The target is a bacterial protein containing a DUF4404 domain, and the site in question lies mostly along its helices.

Target sequence: MIQNTIEKIEERLKKAESLTEENKAELINLLSTLKAEIIELSNTHSEHAESITGFTELSAREATRKEKNPELMKLSLEGLAASVEGFETSHPTLVGVVNRICTALSNLGI

The binder is a nanobody, numbered sequentially along its chain rather than by an antibody scheme, and it starts as: EVQLVESGGGVVQPGGSLRLSCVASRIDDEDSVLAWYRQTPGNQRDWLATIIGGGALFYADSVKGRFTVSRDNAKNTVYLQMNSLRPEDTALYYCRDFEYNYWGQGTLVTVSS

Modelled complex:
Amino acid sequence: MIQNTIEKIEERLKKAESLTEENKAELINLLSTLKAEIIELSNTHSEHAESITGFTELSAREATRKEKNPELMKLSLEGLAASVEGFETSHPTLVGVVNRICTALSNLGI
Amino acid sequence: EVQLVESGGGVVQPGGSLRLSCVASRIDDEDSVLAWYRQTPGNQRDWLATIIGGGALFYADSVKGRFTVSRDNAKNTVYLQMNSLRPEDTALYYCRDFEYNYWGQGTLVTVSS
């Protein structure tokens, strides 16, 4: 389930005509790190792992859509950032990669 | 056009429970984003909870643990189960569809003895 969703996000990014190859490569690299962190997290915090995955998918969808929806983009990024609240000390790599994904996607939505 | 209809509001005692419904004519299960809001007189609408495609949920801190969102795809309906209701939960409750940027008409919840 989580792996399938990450693969769908990767395919969406690869097909997005609005992204430069540099942006695609950066996001795919970040997603690879996120995948590893989420798989580990799912062993102890399965609901959080699914929430992070779902908000990442929504954020990528909204950042790459042709007709932007600013309110949904804002909500999706806020949901993604919130999904890792409380993990700053215990899972710093996870929080770091999520924040980098949020920044990268936010820059595309602008 | 997409239409959203909330229902299930009413008067309950503190500590009671209500389940609100939001029926939407066009919910795409994978891509849907629906949210619940509430509004008290003289204030802006407050976000309460969001359910996205795949079922992931995000709650405001003020309702976490007391309110639960669920979805019945066969009925194109999203529910807000409200438990342990307090007088400060008295408000007009709305659902919102972000794909079409629609709001429902609202359903009134009153919590009073």
């Amino acid at each position: 389930m989580i792996q399938n969703t990450i693969e769908k996000i990767e395919e969406r990014l690869k097909k997005a005509e609005s992204l430069t190859e540099e942006n695609k490569a950066e996001l795919i690299n970040l997603l690879s790190t996120l995948k590893a962190e989420i798989i580990e997290l799912s062993n102890t915090h399965s609901e959080h792992a699914e929430s992070i995955t779902g908000f990442t998918e929504l954020s990528a969808r909204e950042a790459t859509r042709k007709e932007k929806n600013p309110e949904l983009m804002k909500l999706s990024l806020e949901g993604l950032a919130a999904s890792v609240e409380g993990f700053e000390t215990s899972h710093p790599t996870l929080v770091g990669v999520v924040n980098r994904i949020c920044t990268a996607l936010s820059n595309l939505g602008i | 056009e997409v239409q959203l209809v909330e229902s299930g509001g009413g008067v309950v005692q503190p500590g009671g429970s209500l389940r609100l419904s939001c029926v939407a004519s066009r919910i795409d299960d994978e891509d849907s984003v629906l949210a619940w809001y509430r509004q008290t007189p003289g204030n802006q609408r407050d976000w309460l909870a969001t359910i996205i495609g795949g079922g992931a949920l995000f709650y405001a801190d003020s309702v976490k643990g007391r309110f639960t969102v669920s979805r019945d795809n066969a009925k194109n309906t999203v529910y807000l189960q409200m438990n342990s209701l307090r007088p400060e939960d008295t408000a007009l409750y709305y659902c919102r569809d972000f794909e079409y940027n629609y709001w429902g008409q609202g359903t009134l919840v009153t919590v009073s003895s």

On the target, Phe55, Leu58, Leu72 and Leu75 form a hydrophobic surface, accompanied by the small Ser51, Gly54, Gly79 and Ala82. Arg61, Glu62 and Glu71 add charge, and a loop supplies Arg65 and Asn69. All structures and changes in binding described here come from computation, with no measurement to confirm them. Mutations are always in the binder, and each variant is built on and compared with the current lead, initially the starting design.

Q: Gly55 in CDR2 has no steady contact with the target. What does Gly55→Ser do?

A: The variant is predicted to bind more weakly and yields no reliable pose. Glycine may allow a loop shape that serine makes harder to adopt.

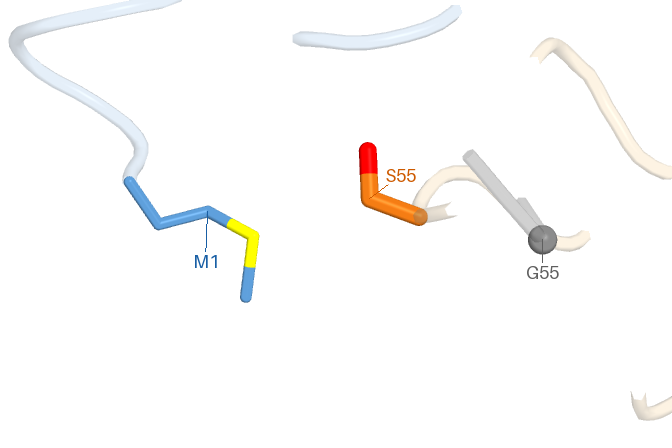
Gly55→Ser with target Met1, showing the old side chain in gray, the new one in orange and target residues in blue. Throughout, dashed lines are the polar contacts of just the one model drawn; the text counts only contacts that most of the models share.

Q: Ile52 in CDR2 rests against target Gly54 and Phe55. How does Ile52→Phe fare?

A: It scores below the current lead and cannot be placed with confidence. The larger, rigid ring may not fit against the helix with the loop as it stands.

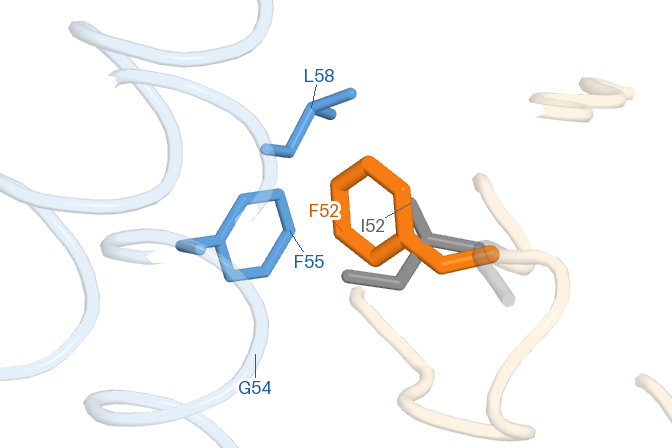
Ile52→Phe laid onto the earlier pose, with target Gly54, Phe55 and Leu58.

Q: What about Ile52→Phe/Phe98→Tyr, which also changes the CDR3 ring lying on target Leu72 and Leu75?

A: The pair is computed to be unfavorable, with no dependable pose. Since Ile52→Phe alone behaves the same way, this says little about the tyrosine.

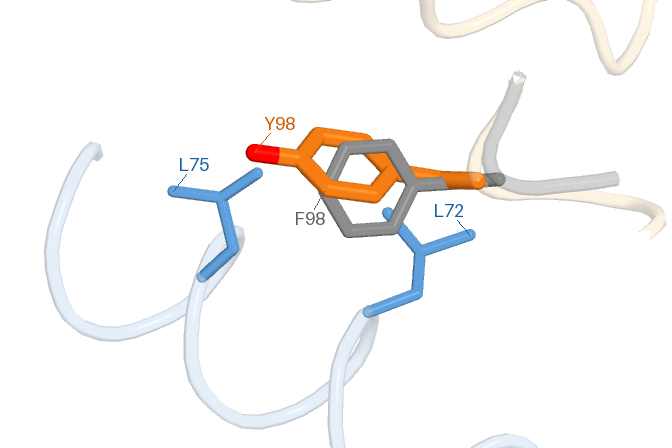
Phe98→Tyr laid onto the earlier pose, with target Leu72 and Leu75.

Q: Ala56 in CDR2 sits against target Ser51. What happens with Ala56→Ile?

A: Binding is predicted to weaken, and the pose becomes uncertain. A branched side chain may be too bulky this close to the helix.

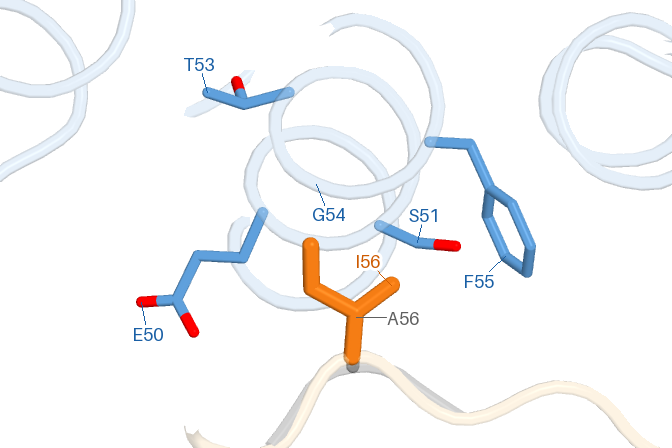
Ala56→Ile laid onto the earlier pose, with target Glu50, Ser51, Thr53, Gly54 and Phe55.

Q: Leu57 in CDR2 only grazes target Ser51 and Phe55. How does Leu57→Gln compare?

A: It is predicted to bind more tightly and becomes the current lead. Gln57 just brushes Phe55, while binder Phe98 gains packing against target Glu71. A polar residue may suit this peripheral position, though its own contacts do not explain the gain.

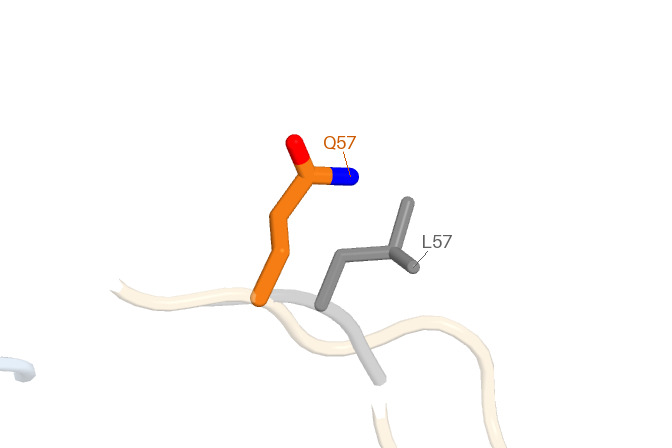
Leu57→Gln, with no target residue near enough to be drawn.

Q: With Gln57 in place, Ile52 still lies on target Gly54 and Phe55. What does Ile52→Phe do here?

A: The variant scores far below the current lead and has no reliable pose. Glutamine at 57 does not appear to make room for the ring.

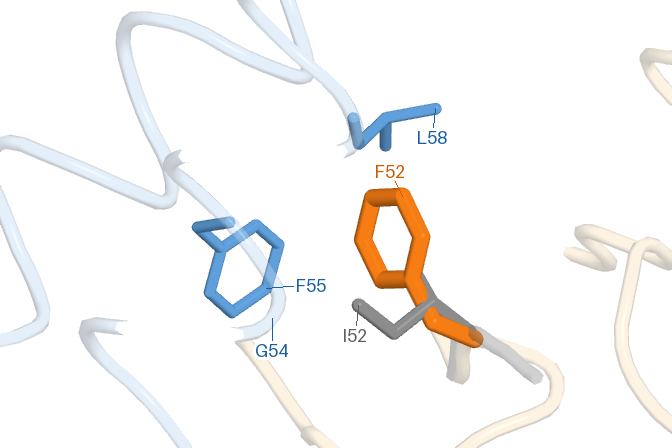
Ile52→Phe laid onto the earlier pose, with target Gly54, Phe55 and Leu58.

Q: In CDR3, Phe98 covers target Glu71, Leu72 and Leu75, while Tyr100 makes no lasting contact. What comes of Phe98→Tyr/Tyr100→Asp?

A: Weaker binding is predicted. Tyr98 keeps the packing and adds a backbone hydrogen bond with target Asn69, and Asp100 stays out of steady contact. Binder Glu99 gains a salt bridge to target Arg65, but binder Tyr37 loses its hydrogen bond to Glu71. The cost cannot be assigned to either mutation.

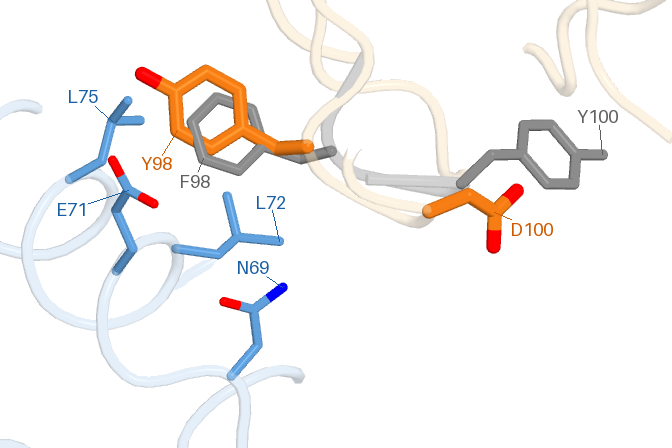
Phe98→Tyr/Tyr100→Asp, with target Asn69, Glu71, Leu72 and Leu75.

Q: Phe58 in CDR2 spans target Phe55, Leu75, Glu78, Gly79 and Ala82, and Phe98 lies on Glu71, Leu72 and Leu75. How does Phe58→Leu/Phe98→Tyr fare?

A: This pair is computed to be favorable and is carried forward. Binder Leu58 touches only Glu78 and Gly79, while binder Thr50 now packs against Leu75. Tyr98 keeps its packing and bonds to Asn69 as before, and again the Glu99 bridge appears and the Tyr37 bond goes. The smaller leucine may let the surfaces settle together, but neither mutation is isolated.

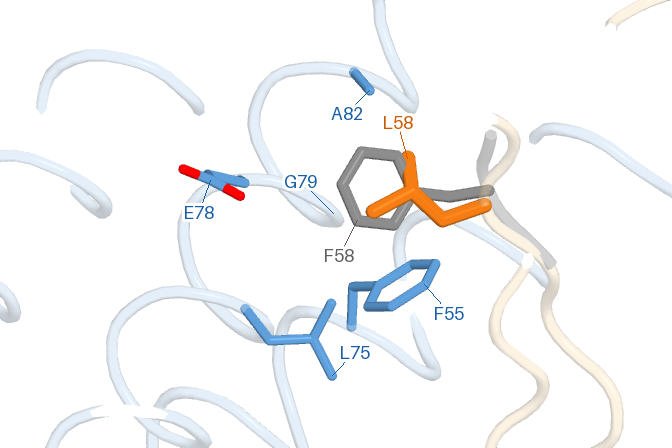
Phe58→Leu, with target Phe55, Leu75, Glu78, Gly79 and Ala82.

Q: On this lead, too, Ile52 contacts target Gly54 and Phe55. What is the effect of Ile52→Phe?

A: It is predicted to bind much more weakly, with no trustworthy pose. Shrinking binder residue 58 apparently does not help the ring fit.

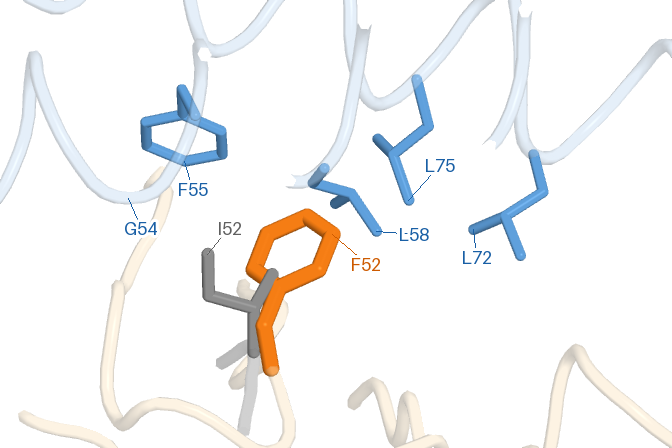
Ile52→Phe, with target Gly54, Phe55, Leu58, Leu72 and Leu75.

Q: Asp31 in CDR1 holds target Arg61 by a salt bridge and a backbone hydrogen bond, and Tyr98 contacts Asn69, Glu71, Leu72 and Leu75. What about Asp31→Tyr/Tyr98→Phe?

A: The variant scores about level with the current lead, which stays. Tyr31 packs against Arg61 in place of the polar bonds, and Phe98 keeps its packing without the Asn69 bond. Those bonds may be dispensable, or the two mutations may offset each other.

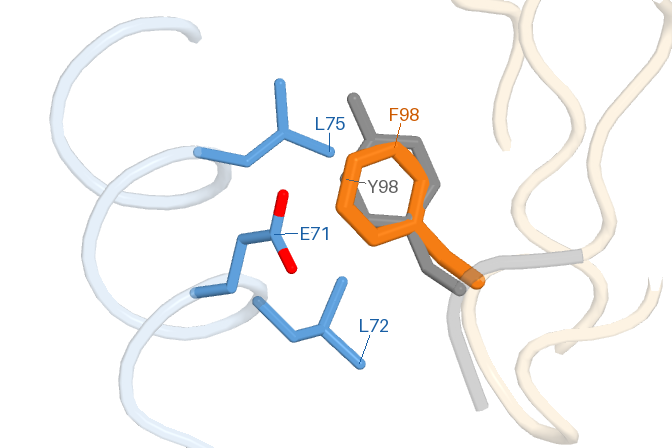
Tyr98→Phe, with target Glu71, Leu72 and Leu75.

Q: Ile52 lies on target Gly54 and Phe55, and binder Gly55 has no steady partner. What does Ile52→Phe/Gly55→Ser do?

A: Predicted binding is essentially unchanged, and the lead is kept. Phe52 packs against target Gly54, Glu57 and Leu58, while Ser55 touches and hydrogen-bonds to target Glu50. Binder Ala56 moves from Ser51 to Gly54, and binder Lys64 loses a salt bridge to target Glu85. The loop seems to shift enough to accommodate the ring.

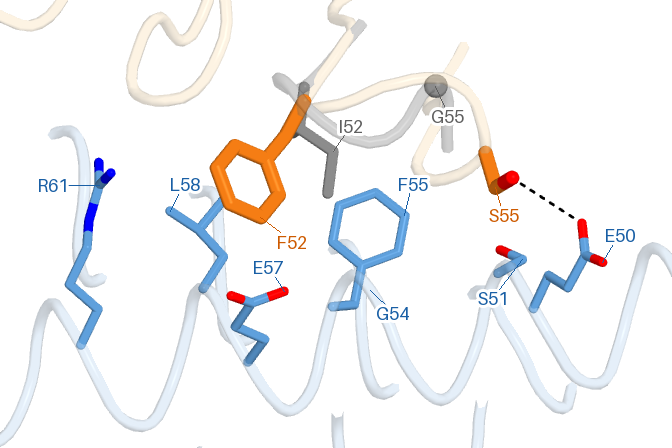
Ile52→Phe/Gly55→Ser, with target residues including Glu50, Gly54, Phe55, Glu57 and Leu58.

Q: How does Gly55→Ser alone fare on this lead, where the glycine still makes no lasting contact?

A: It is computed to be strongly unfavorable, and no reliable pose emerges. The mutations at 52 and 55 thus appear interdependent: each is costly alone, yet together they are tolerated.

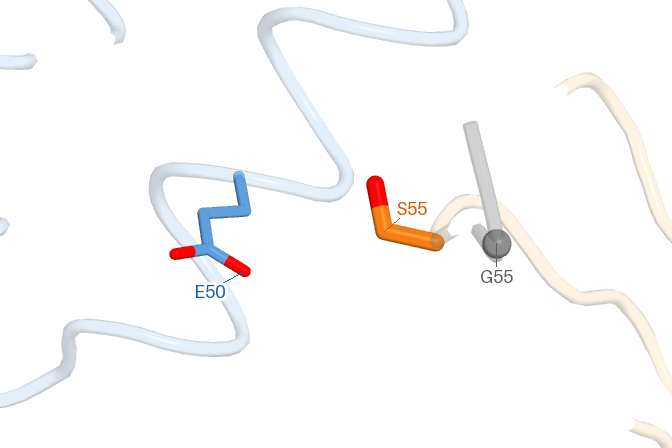
Gly55→Ser, with target Glu50.

Q: Thr50 in CDR2 leans on target Leu75. What happens with Thr50→Asn?

A: The variant scores below the current lead. Asn50 still touches Leu75, and binder Val33 now does too, but the bridge from Lys64 to target Glu85 is lost. A polar amide probably suits leucine less well than threonine's methyl group does.

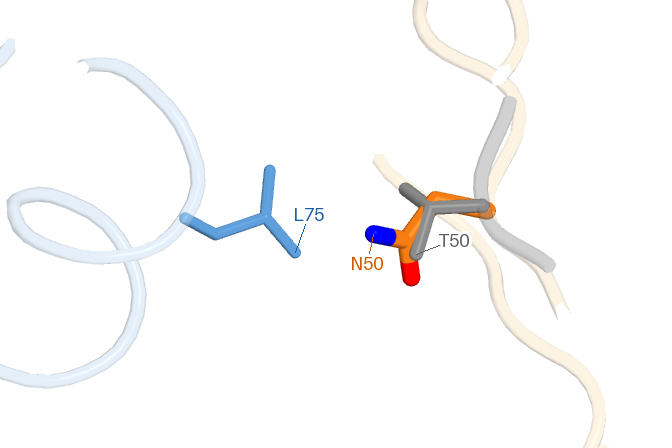
Thr50→Asn, with target Leu75.

Q: Asp29 in CDR1 has no steady contact, while Ile52 rests on target Gly54 and Phe55. What comes of Asp29→Phe/Ile52→Phe?

A: Much weaker binding is predicted, and the binder cannot be placed reliably. Ile52→Phe alone does the same, so the effect of Phe29 remains unclear.

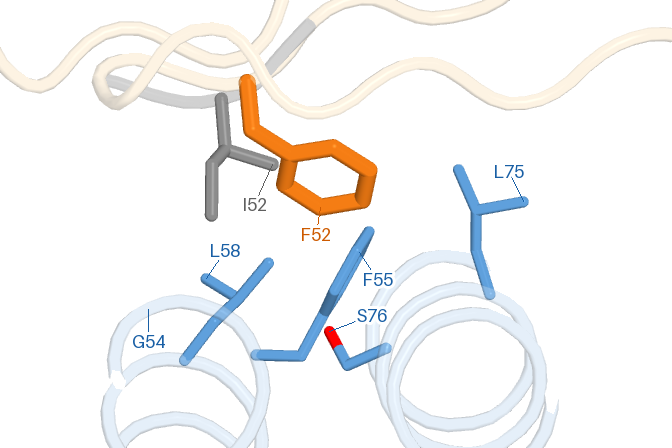
Ile52→Phe, with target Gly54, Phe55, Leu58, Leu75 and Ser76.

Q: Val33 in CDR1 packs against target Leu58 and Leu72, and Tyr98 contacts Asn69, Glu71, Leu72 and Leu75. How does Val33→Trp/Tyr98→Lys compare?

A: It scores far below the current lead, without a dependable pose. Tryptophan may crowd the leucines, and lysine replaces a ring with a charge over hydrophobic surface. Either could be responsible.

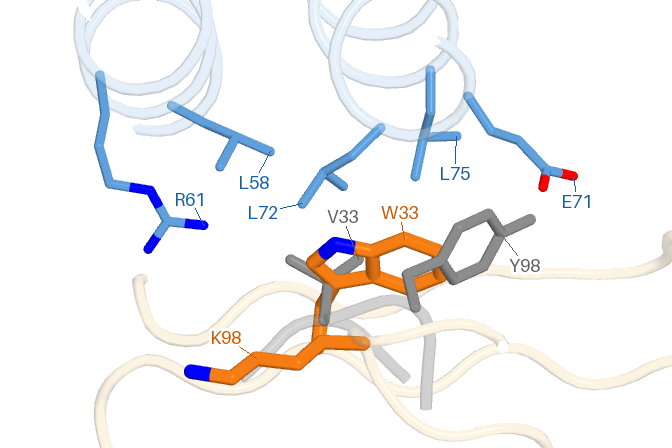
Val33→Trp/Tyr98→Lys laid onto the earlier pose, with target Leu58, Arg61, Glu71, Leu72 and Leu75.

Q: Gln57 skims target Phe55, and Tyr98 bonds to Asn69 while covering Glu71, Leu72 and Leu75. What does Gln57→Ile/Tyr98→Glu do?

A: The pair is computed to be unfavorable. Ile57 also only skims Phe55, while Glu98 loses the tyrosine's contacts and brings negative charge near target Glu71. Repulsion and lost packing are plausible causes, though a hydrophobic residue at 57 may contribute.

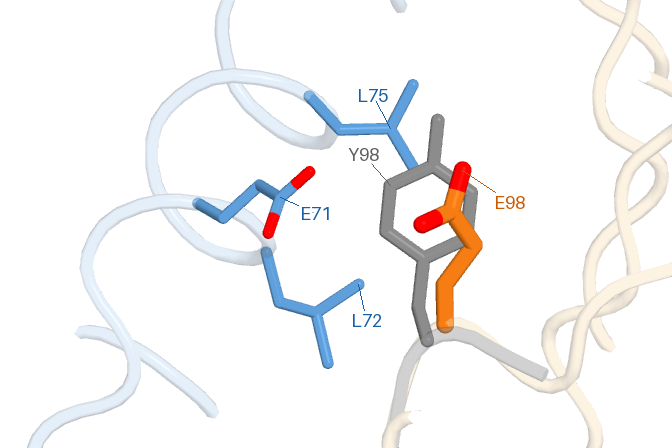
Tyr98→Glu, with target Glu71, Leu72 and Leu75.

Q: Val33 touches target Leu58 and Leu72, and the binder's Leu58 touches target Glu78 and Gly79. What about Val33→Met/Leu58→Tyr?

A: The variant is predicted to bind far more weakly, and its pose is uncertain. Both side chains grow, so crowding at either position is possible.

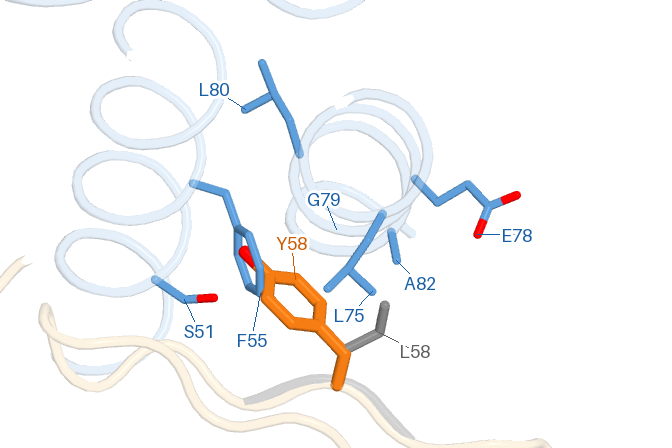
Leu58→Tyr laid onto the earlier pose, with target residues including Phe55, Leu75, Glu78, Gly79 and Ala82.

Q: Asp29 makes no lasting contact, and Val33 lies against target Leu58 and Leu72. How does Asp29→Phe/Val33→Thr fare?

A: It scores above the current lead and replaces it. Phe29 has no steady contact either, and Thr33, about the size of valine, keeps only Leu72. Binder Asp31 loses both bonds to target Arg61, and Lys64 loses its bridge to Glu85. The contacts do not explain the gain, and neither mutation can be credited alone.

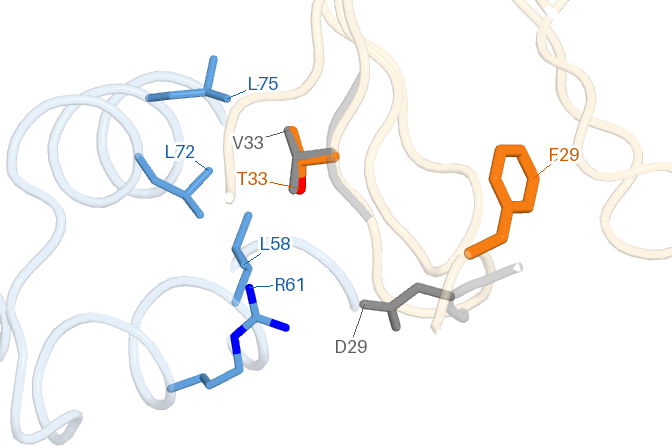
Asp29→Phe/Val33→Thr, with target Leu58, Arg61, Leu72 and Leu75.

Q: The binder's Leu58 now touches target Gly79, and Tyr98 still contacts Asn69, Glu71, Leu72 and Leu75. What happens with Leu58→Val/Tyr98→Asp?

A: The change is computed to be strongly unfavorable, and the binder takes a different pose. Val58 packs against target Phe55, Leu72 and Leu75, while Asp98 ends up near the like-charged Glu62. Losing the ring may unseat CDR3, although the valine could also play a part.

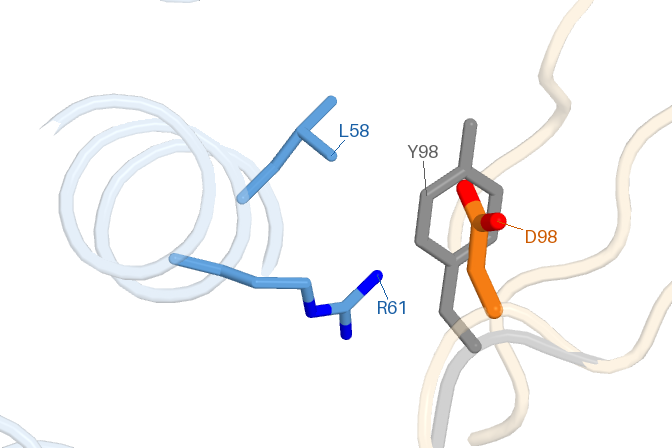
Tyr98→Asp with the old binder laid onto the new pose, alongside target Leu58 and Arg61.

The best design overall carries Asp29→Phe/Val33→Thr/Leu57→Gln/Phe58→Leu/Phe98→Tyr. It is predicted to bind much more tightly than the starting design, with moderate confidence in the modelled interface.

Its sequence is: EVQLVESGGGVVQPGGSLRLSCVASRIDFEDSTLAWYRQTPGNQRDWLATIIGGGAQLYADSVKGRFTVSRDNAKNTVYLQMNSLRPEDTALYYCRDYEYNYWGQGTLVTVSS

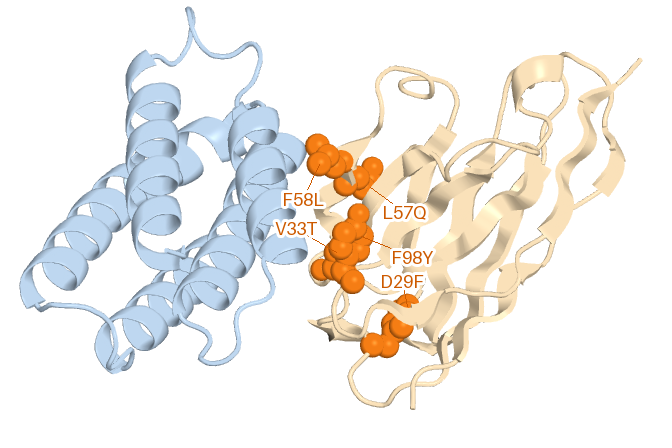
The whole final complex, with the target in pale blue, the binder in pale orange and side chains that differ from the start as orange spheres.

For this target, the predictions favor an aromatic ring at binder position 98, covering target Glu71, Leu72 and Leu75, with compact side chains nearby: Thr33 on Leu72, Thr50 on Leu75 and leucine at 58 on Gly79. In CDR2 they favor Ile52 against target Gly54, Phe55 and Leu58, a small Ala56 against Ser51 and Phe55, glycine at 55, and polar glutamine over leucine at 57. Salt bridges border this packing, from binder Arg96 to target Glu71 and from binder Glu99 to Arg61 and Arg65, although Glu99 also lies near the like-charged Glu62 and neither binder residue is tested by mutation.

The predictions argue against isoleucine at 56, asparagine at 50, and either phenylalanine at 52 or serine at 55 without the other. They also disfavor charge at 98, larger side chains at 33 and tyrosine at 58, though that evidence comes only from paired mutations.